A tryptophan and a phenylalanine sit two residues apart on a strand of a Chloroflexota acylphosphatase, offering a binder an aromatic patch beside a largely polar helix. This enzyme is our target, and the binder is a 117-residue nanobody. Every structure and binding effect here is computed rather than measured, and may be mistaken.

Target sequence: MNNNSLLPENKQIHLFIDGRVQEVGFRYFVYDFAQQNGLSGWVRNRSNGQVEVLAEGSTEALTNLLNLVKQGPSSSVVTEIKFEWSDAERRYSQFSMLVTE

Starting nanobody: EVQLVESGGGLVQTGGSLRLSCTASGSISSFGFMGWYRQVPGTQYELVAGILDETITYYEDSVKGRFTISRDNAKNTLYLQMNSLKPEDTGMYYCAGGNPRTFRHSWGQGTQVTVSS

This is the structural model for those sequences.
């Protein structure tokens, strides 16, 4: 049964993305999607070569984000993703690109 | 349009096991992330377990170590093995998947799992 009215609206996904994912436009790729789909949270490069995303919003939008990052932008090669779902922290009013950590 | 149909639910005693199946009418490989959701009527759906491709899995904390999700693209089927069942696992279980190119989502009709004490 397709019942989008009952899908959780306040969820969080936390992603760690491995591969050739830095310096290929990955953070902008995620940022643009988040802006278009009303997600809050952030994206950043990690010093270990990963891209890290924390995003909050509806289950549907977060699932679409997960599918999007598996593809990555055309210059990227995604080799592994780790992700965790949780309840939203509700600390974020916008979606931001953060400095490398 | 790919349709999903769940089966394998039923009544089981605490400590028992069930295996849920979700069969696709077309190619299951057309989905990226797939998941099993459960609901007590009138409440929100809860993601119980998810799988990206055939290997990258997620489990909700309350089911870790008891439930195993798997995906067999050759059989067009998603599975949920549920062991050590508890009364709080009672609910309607749905499988769902999203198309990674179009972002269209498909949901099944659900299969009831009831765990008696």

Numbering runs sequentially along each chain, without an antibody scheme. In the starting model, the nanobody's CDR2 and nearby framework cover the target's F83 and W85, while CDR3 lies along the helix stretch from the target's E60 to L68. The binder's F33, in CDR1, spans both surfaces, touching the target's T63, L66, F83 and W85. Each mutation changes the nanobody, and each mutant is compared with its parent, the best design so far.

Looking at H105→N, in CDR3, the predicted binding verdict is strongly unfavorable. The parent's histidine rests against the target's E60 and T63 and hydrogen-bonds to its N64. Asparagine can also form hydrogen bonds, but it is shorter and has no ring, and the mutant finds no reliable placement on the target. Polarity alone is apparently not enough here.

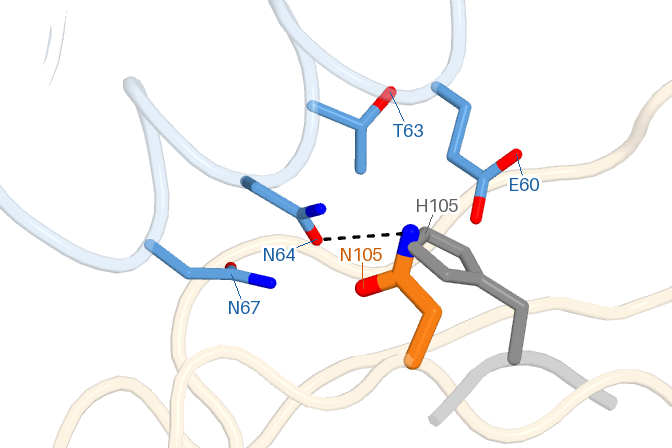
H105→N near target E60, T63, N64 and N67, with the old side chain in gray, the new one in orange and target residues in blue. In every panel, a dashed line is a polar contact in that particular model; the description keeps to bonds found in a majority of the models.

For the F103→I mutant, we'd expect binding to be much weaker than the parent's. This CDR3 phenylalanine lies against the target's N64 and L68. Isoleucine keeps the hydrophobic character but replaces a broad ring with a smaller side chain that branches next to the backbone. The modelled complex becomes uncertain, so either the lost surface or the branching could be responsible.

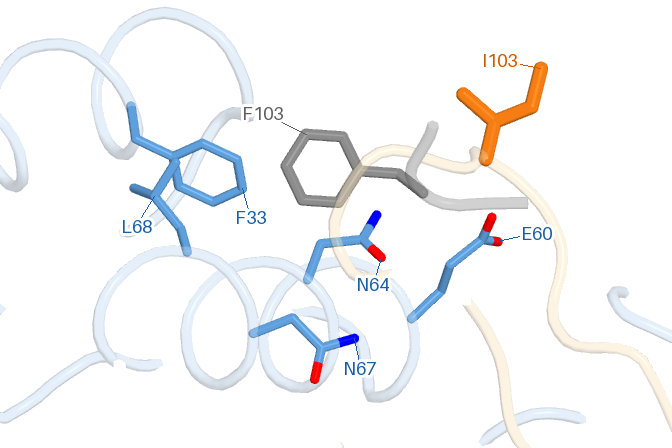
F103→I laid onto the parent's pose, with target F33, E60, N64, N67 and L68.

F103→L is worth a look, because it is predicted to impair binding severely. Leucine branches farther from the backbone than isoleucine, yet it too leaves the nanobody without a dependable pose. Branch position is therefore unlikely to be the whole explanation. Taken together, the two mutants suggest that the size or flatness of the ring matters against the target's N64 and L68.

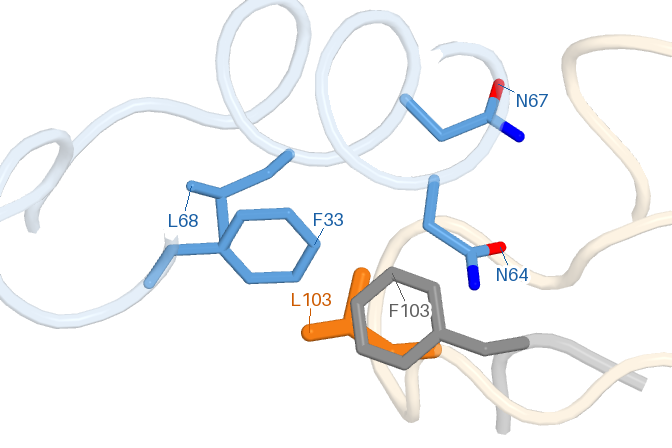
F103→L with target F33, N64, N67 and L68.

Carrying Y58→F, the binder is greatly impaired in predicted binding relative to the parent. This CDR2 tyrosine covers the target's F83, E84 and W85 and hydrogen-bonds to the backbone of W85. Phenylalanine removes only the hydroxyl, yet the model no longer settles on a binding position. That hydroxyl plausibly holds the ring in register with the strand.

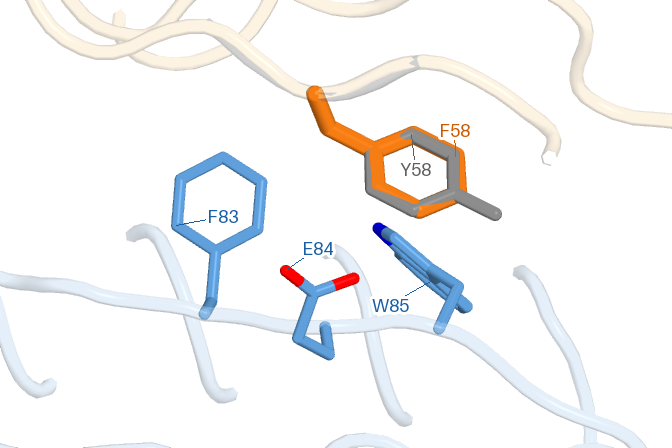
Y58→F laid onto the parent's pose, with target F83, E84 and W85.

Honestly, the S106→R mutant looks like a big step backward in the prediction. The parent's serine, in CDR3, has no lasting contact with the target, and with arginine the whole docking becomes doubtful. No lost contact explains this. The added bulk or charge may disturb the loop, which cautions against treating a noncontacting position as free space.

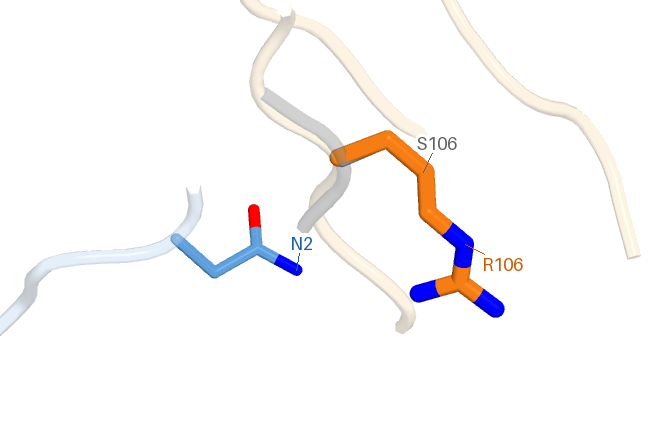
S106→R laid onto the parent's pose, with target N2.

With G32→T, in CDR1, the computed verdict is heavily unfavorable. The glycine only grazes the target's N67, but it directly precedes the binder's F33, whose backbone hydrogen-bonds to that same asparagine. The threonine mutant has no trustworthy pose. A branched side chain may crowd this spot, or the loop may need a backbone shape that glycine adopts more easily.

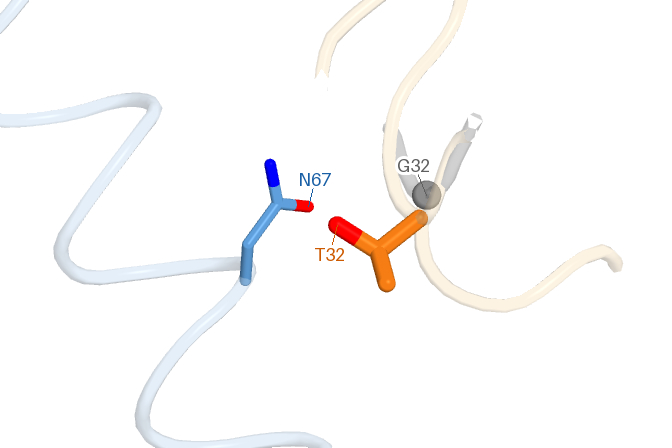
G32→T laid onto the parent's pose, with target N67.

For the P100→R mutant, we'd expect much stronger binding than the parent's. In CDR3, the proline sits against the target's N67 and makes a backbone hydrogen bond to its Q71, whereas the arginine merely brushes N67. Elsewhere, the binder's I56 gains contact with the target's K70, and the binder's L52 loses contact with F83. The binder's H105 exchanges its packing against the target's T63 for a hydrogen bond to it.

The arginine's own contacts do not account for so large a gain. One possibility is that removing proline's backbone constraint lets CDR3, and the nanobody with it, settle differently. P100→R is carried forward, and this mutant becomes the parent.

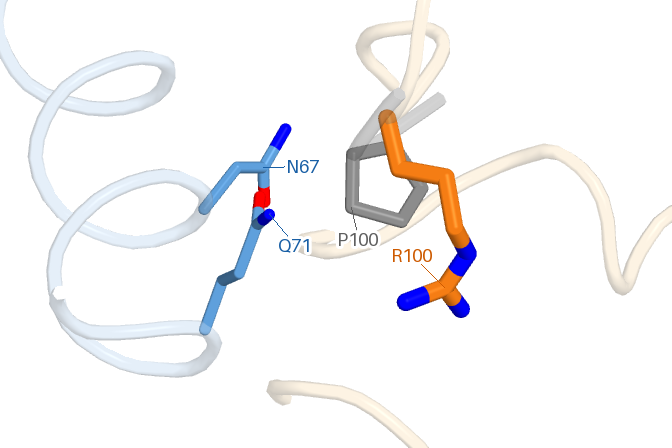
P100→R with target N67 and Q71.

H105→N merits a look on this new parent, where it is predicted to weaken binding sharply. The histidine now leans on the target's E60 and hydrogen-bonds to T63, and asparagine again leaves the complex poorly defined. Seeing the same result in both settings supports the idea that this position needs more reach or packing surface than a short amide supplies.

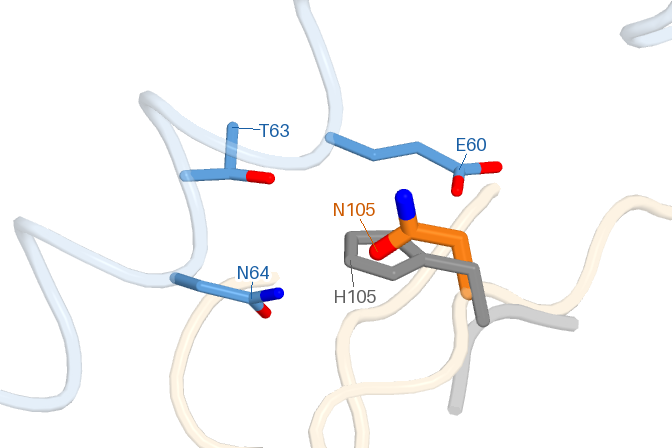
H105→N laid onto the R100 parent's pose, with target E60, T63 and N64.

Carrying Y58→I, the nanobody is modelled as binding far less well than the parent. Isoleucine offers neither the ring that spreads across the target's F83, E84 and W85 nor the hydroxyl that reaches the W85 backbone. No convincing pose emerges. Although the patch is aromatic, hydrophobicity by itself does not seem to satisfy it.

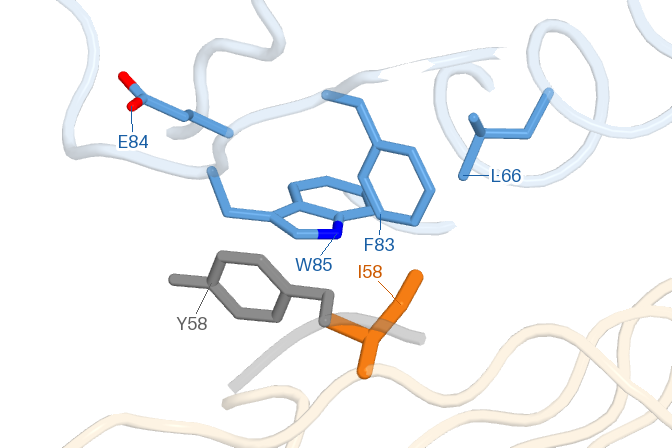
Y58→I with target L66, F83, E84 and W85.

The G98→A mutant, frankly, looks like a wash in predicted binding. The CDR3 glycine is only at the edge of contact with the target's N67, while the alanine makes a backbone hydrogen bond to it. The binder's D53 also picks up packing against the target's K70. The methyl group seems tolerated in this parent, but the extra contacts bring no clear benefit, so G98 stays.

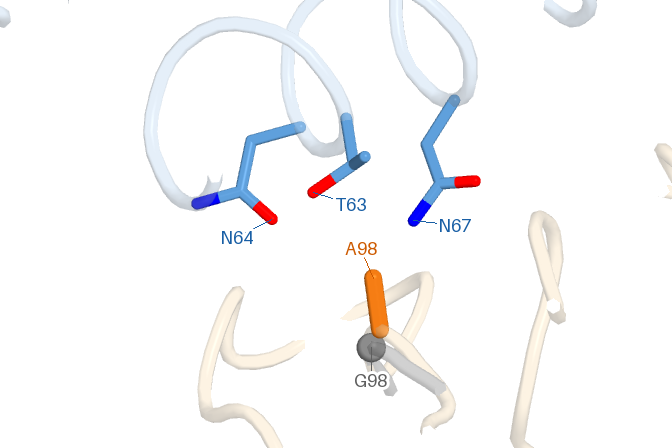
G98→A with target T63, N64 and N67.

Looking at I56→T, in CDR2, the prediction is decidedly unfavorable. The isoleucine nestles against the target's K70, I81 and F83, a mostly nonpolar setting once the lysine's hydrocarbon stem is counted. Threonine keeps the branching but is smaller and brings a hydroxyl, and the mutant cannot be placed with confidence. This corner probably needs isoleucine's nonpolar bulk.

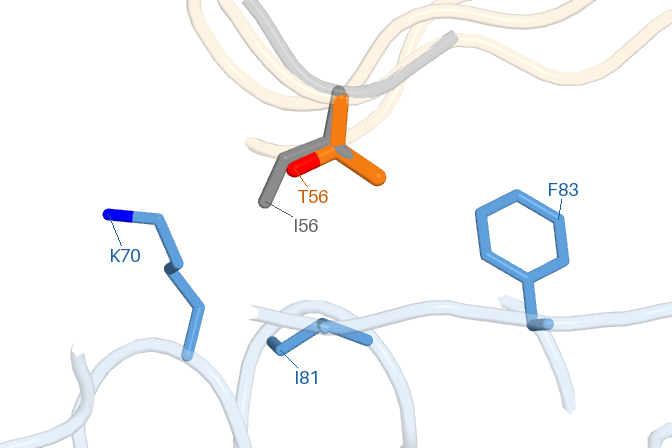
I56→T laid onto the parent's pose, with target K70, I81 and F83.

For the G32→P mutant, expected binding is far below the parent's. The glycine still makes only glancing contact with the target's N67. Proline swaps the most flexible backbone for the most restricted one and removes the backbone NH, and the docking becomes unreliable. As with threonine, the cost more likely lies in loop shape or available room than in the loss of that faint contact.

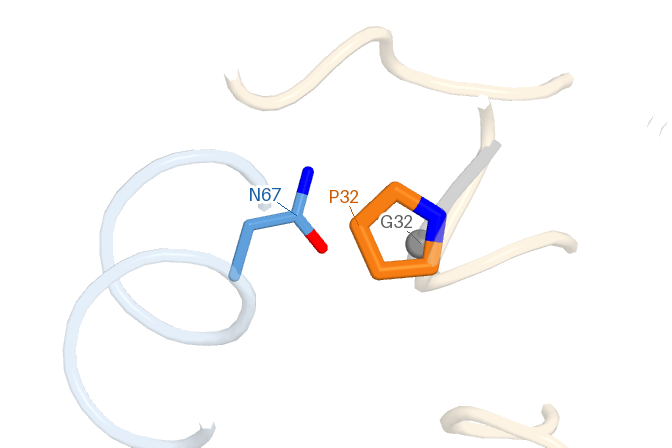
G32→P laid onto the parent's pose, with target N67.

Y58→F is worth a look in the R100 parent, because here it plainly lowers predicted binding. The drop is smaller than it was in the starting design, and a pose survives for us to inspect. Phenylalanine still lies against the target's F83 and W85, but the E84 contact and the hydrogen bond to the W85 backbone are gone. This separates tyrosine's two apparent jobs: the ring covers the aromatic patch, and the hydroxyl fastens it to the strand.

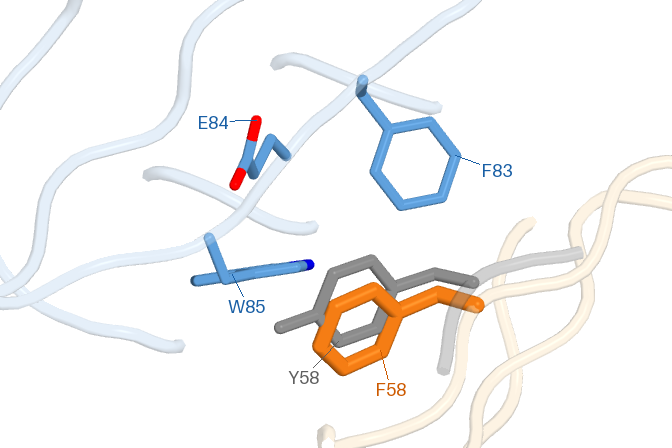
Y58→F in the R100 parent, with target F83, E84 and W85.

Carrying G32→R, the binder falls well short of the parent in computed binding. A long, charged side chain replaces the glycine that skims the target's N67, and the model offers no secure pose. Threonine, proline and arginine have little in common, so their shared result suggests that glycine's small size or backbone freedom is what counts.

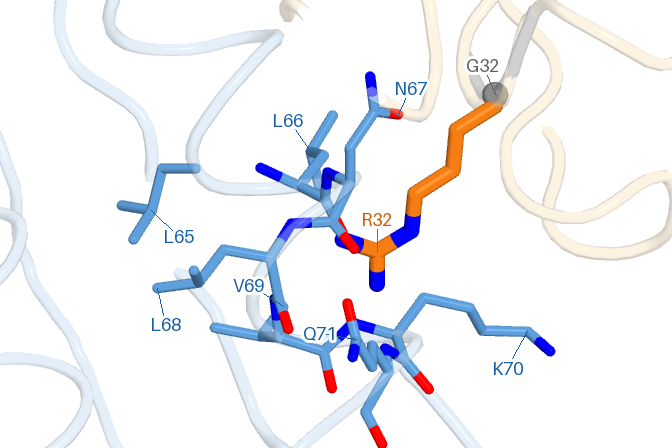
G32→R laid onto the parent's pose, with the target stretch from L65 to Q71, including N67.

Honestly, the Y58→V mutant looks like a major setback for predicted binding. Valine is smaller even than isoleucine, and its side chain cannot hydrogen-bond to the target's W85 backbone or cover F83 through W85 as a ring does. Its placement on the target is likewise unresolved. In this parent, then, losing the hydroxyl appears costly, and losing the ring as well appears costlier.

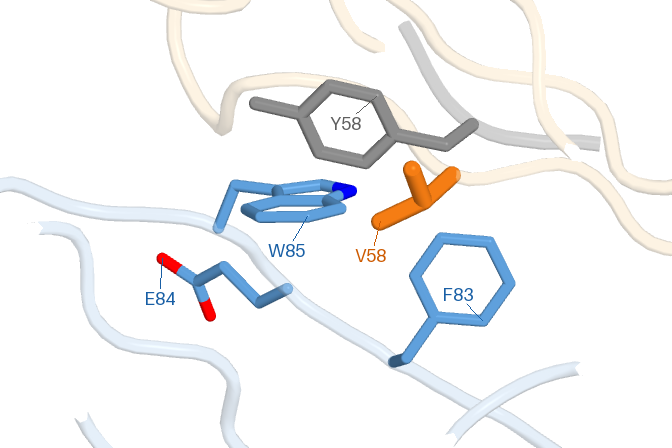
Y58→V with target F83, E84 and W85.

For D53→T, in CDR2, the modelled verdict is very unfavorable. The aspartate forms a salt bridge with the target's K70, near the end of the helix. Threonine is similar in size and still polar, but it has no charge, and the mutant lacks a credible pose. The natural inference is that the charge pair helps locate CDR2, although threonine's branching could also contribute.

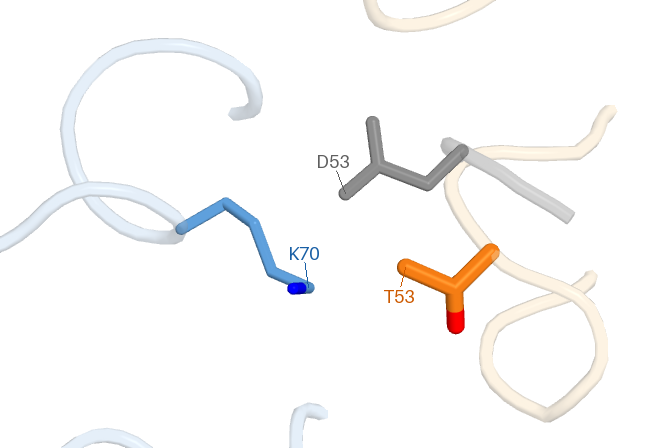
D53→T laid onto the parent's pose, with target K70.

For the H105→M mutant, we'd expect binding to be clearly stronger than the parent's. The histidine touches the target's E60 and hydrogen-bonds to T63. Methionine gives up that bond but lies along T59, E60 and T63, and it makes a backbone hydrogen bond to E60. Farther away, the backbone of the binder's framework residue Y45 gains a hydrogen bond to the target's K11. The binder's D53 adds packing against K70, while its I56 loses touch with F83.

Why would a nonpolar side chain suit a polar helix? Threonine methyl groups and the stem of glutamate provide carbon surface, which a long, flexible methionine can follow. This reading also fits the poor showing of the shorter asparagine. H105→M joins P100→R in the new parent.

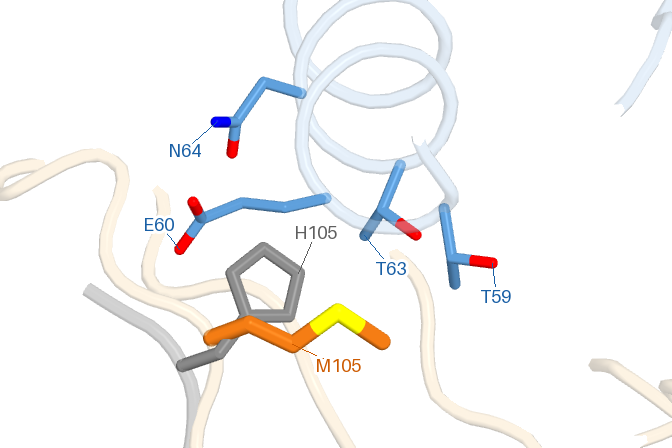
H105→M with target T59, E60, T63 and N64.

G98→A deserves a look alongside M105, because it is now predicted to impair binding badly. In this parent the glycine already makes a backbone hydrogen bond to the target's N67, so alanine only preserves it. The binder's I56 regains contact with the target's F83, but its M105 slips off T59, its Y45 loses the bond to K11, and its Y58 loses the bond to the W85 backbone.

The methyl group may nudge the whole nanobody out of position. A mutation that was neutral in one parent can evidently be costly in the next, and G98 is retained.

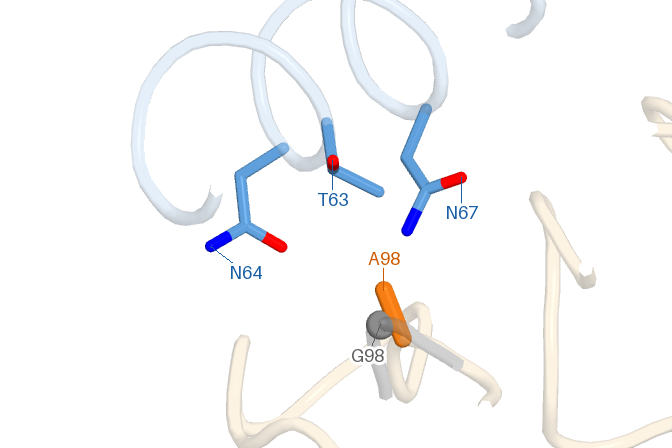
G98→A in the M105 parent, with target T63, N64 and N67.

The best design overall carries P100→R and H105→M, both in CDR3. Its predicted binding is far better than the starting nanobody's, and its interface is modelled with confidence.

Final nanobody: EVQLVESGGGLVQTGGSLRLSCTASGSISSFGFMGWYRQVPGTQYELVAGILDETITYYEDSVKGRFTISRDNAKNTLYLQMNSLKPEDTGMYYCAGGNRRTFRMSWGQGTQVTVSS

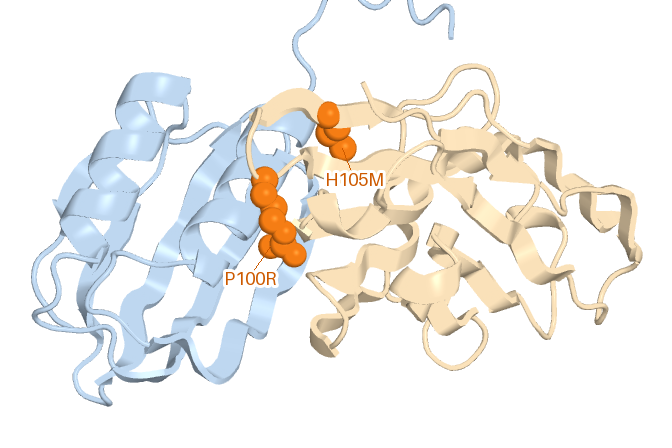
The final complex, with the target in pale blue, the binder in pale orange and the side chains that differ from the start as orange spheres.

The predictions favor a binder that holds the target's helix and neighboring strand together. On the strand, they favor tyrosine at binder position 58, with its ring over the target's F83 to W85 and its hydroxyl bonded to the W85 backbone. Around the target's K70, they favor a negative charge at binder position 53 and nonpolar bulk at 56, which also reaches the target's I81. The binder's F33, Y37, Y45, L47 and L52 contribute contacts throughout, though they were never varied.

Along the helix, the models prefer an aromatic ring at binder position 103, against the target's N64, and a long, flexible, nonpolar side chain at 105, across T59, E60 and T63. Arginine is preferred to proline at 100, perhaps through its effect on the loop. Glycine is the safest choice at 32 and 98, both close to the target's N67. The changes the predictions argue against are adding side chains at those glycines, removing the hydroxyl at 58, replacing either tested aromatic ring at 58 or 103 with an aliphatic group, putting threonine at 53 or 56, shortening 105 to asparagine, and placing arginine at 106.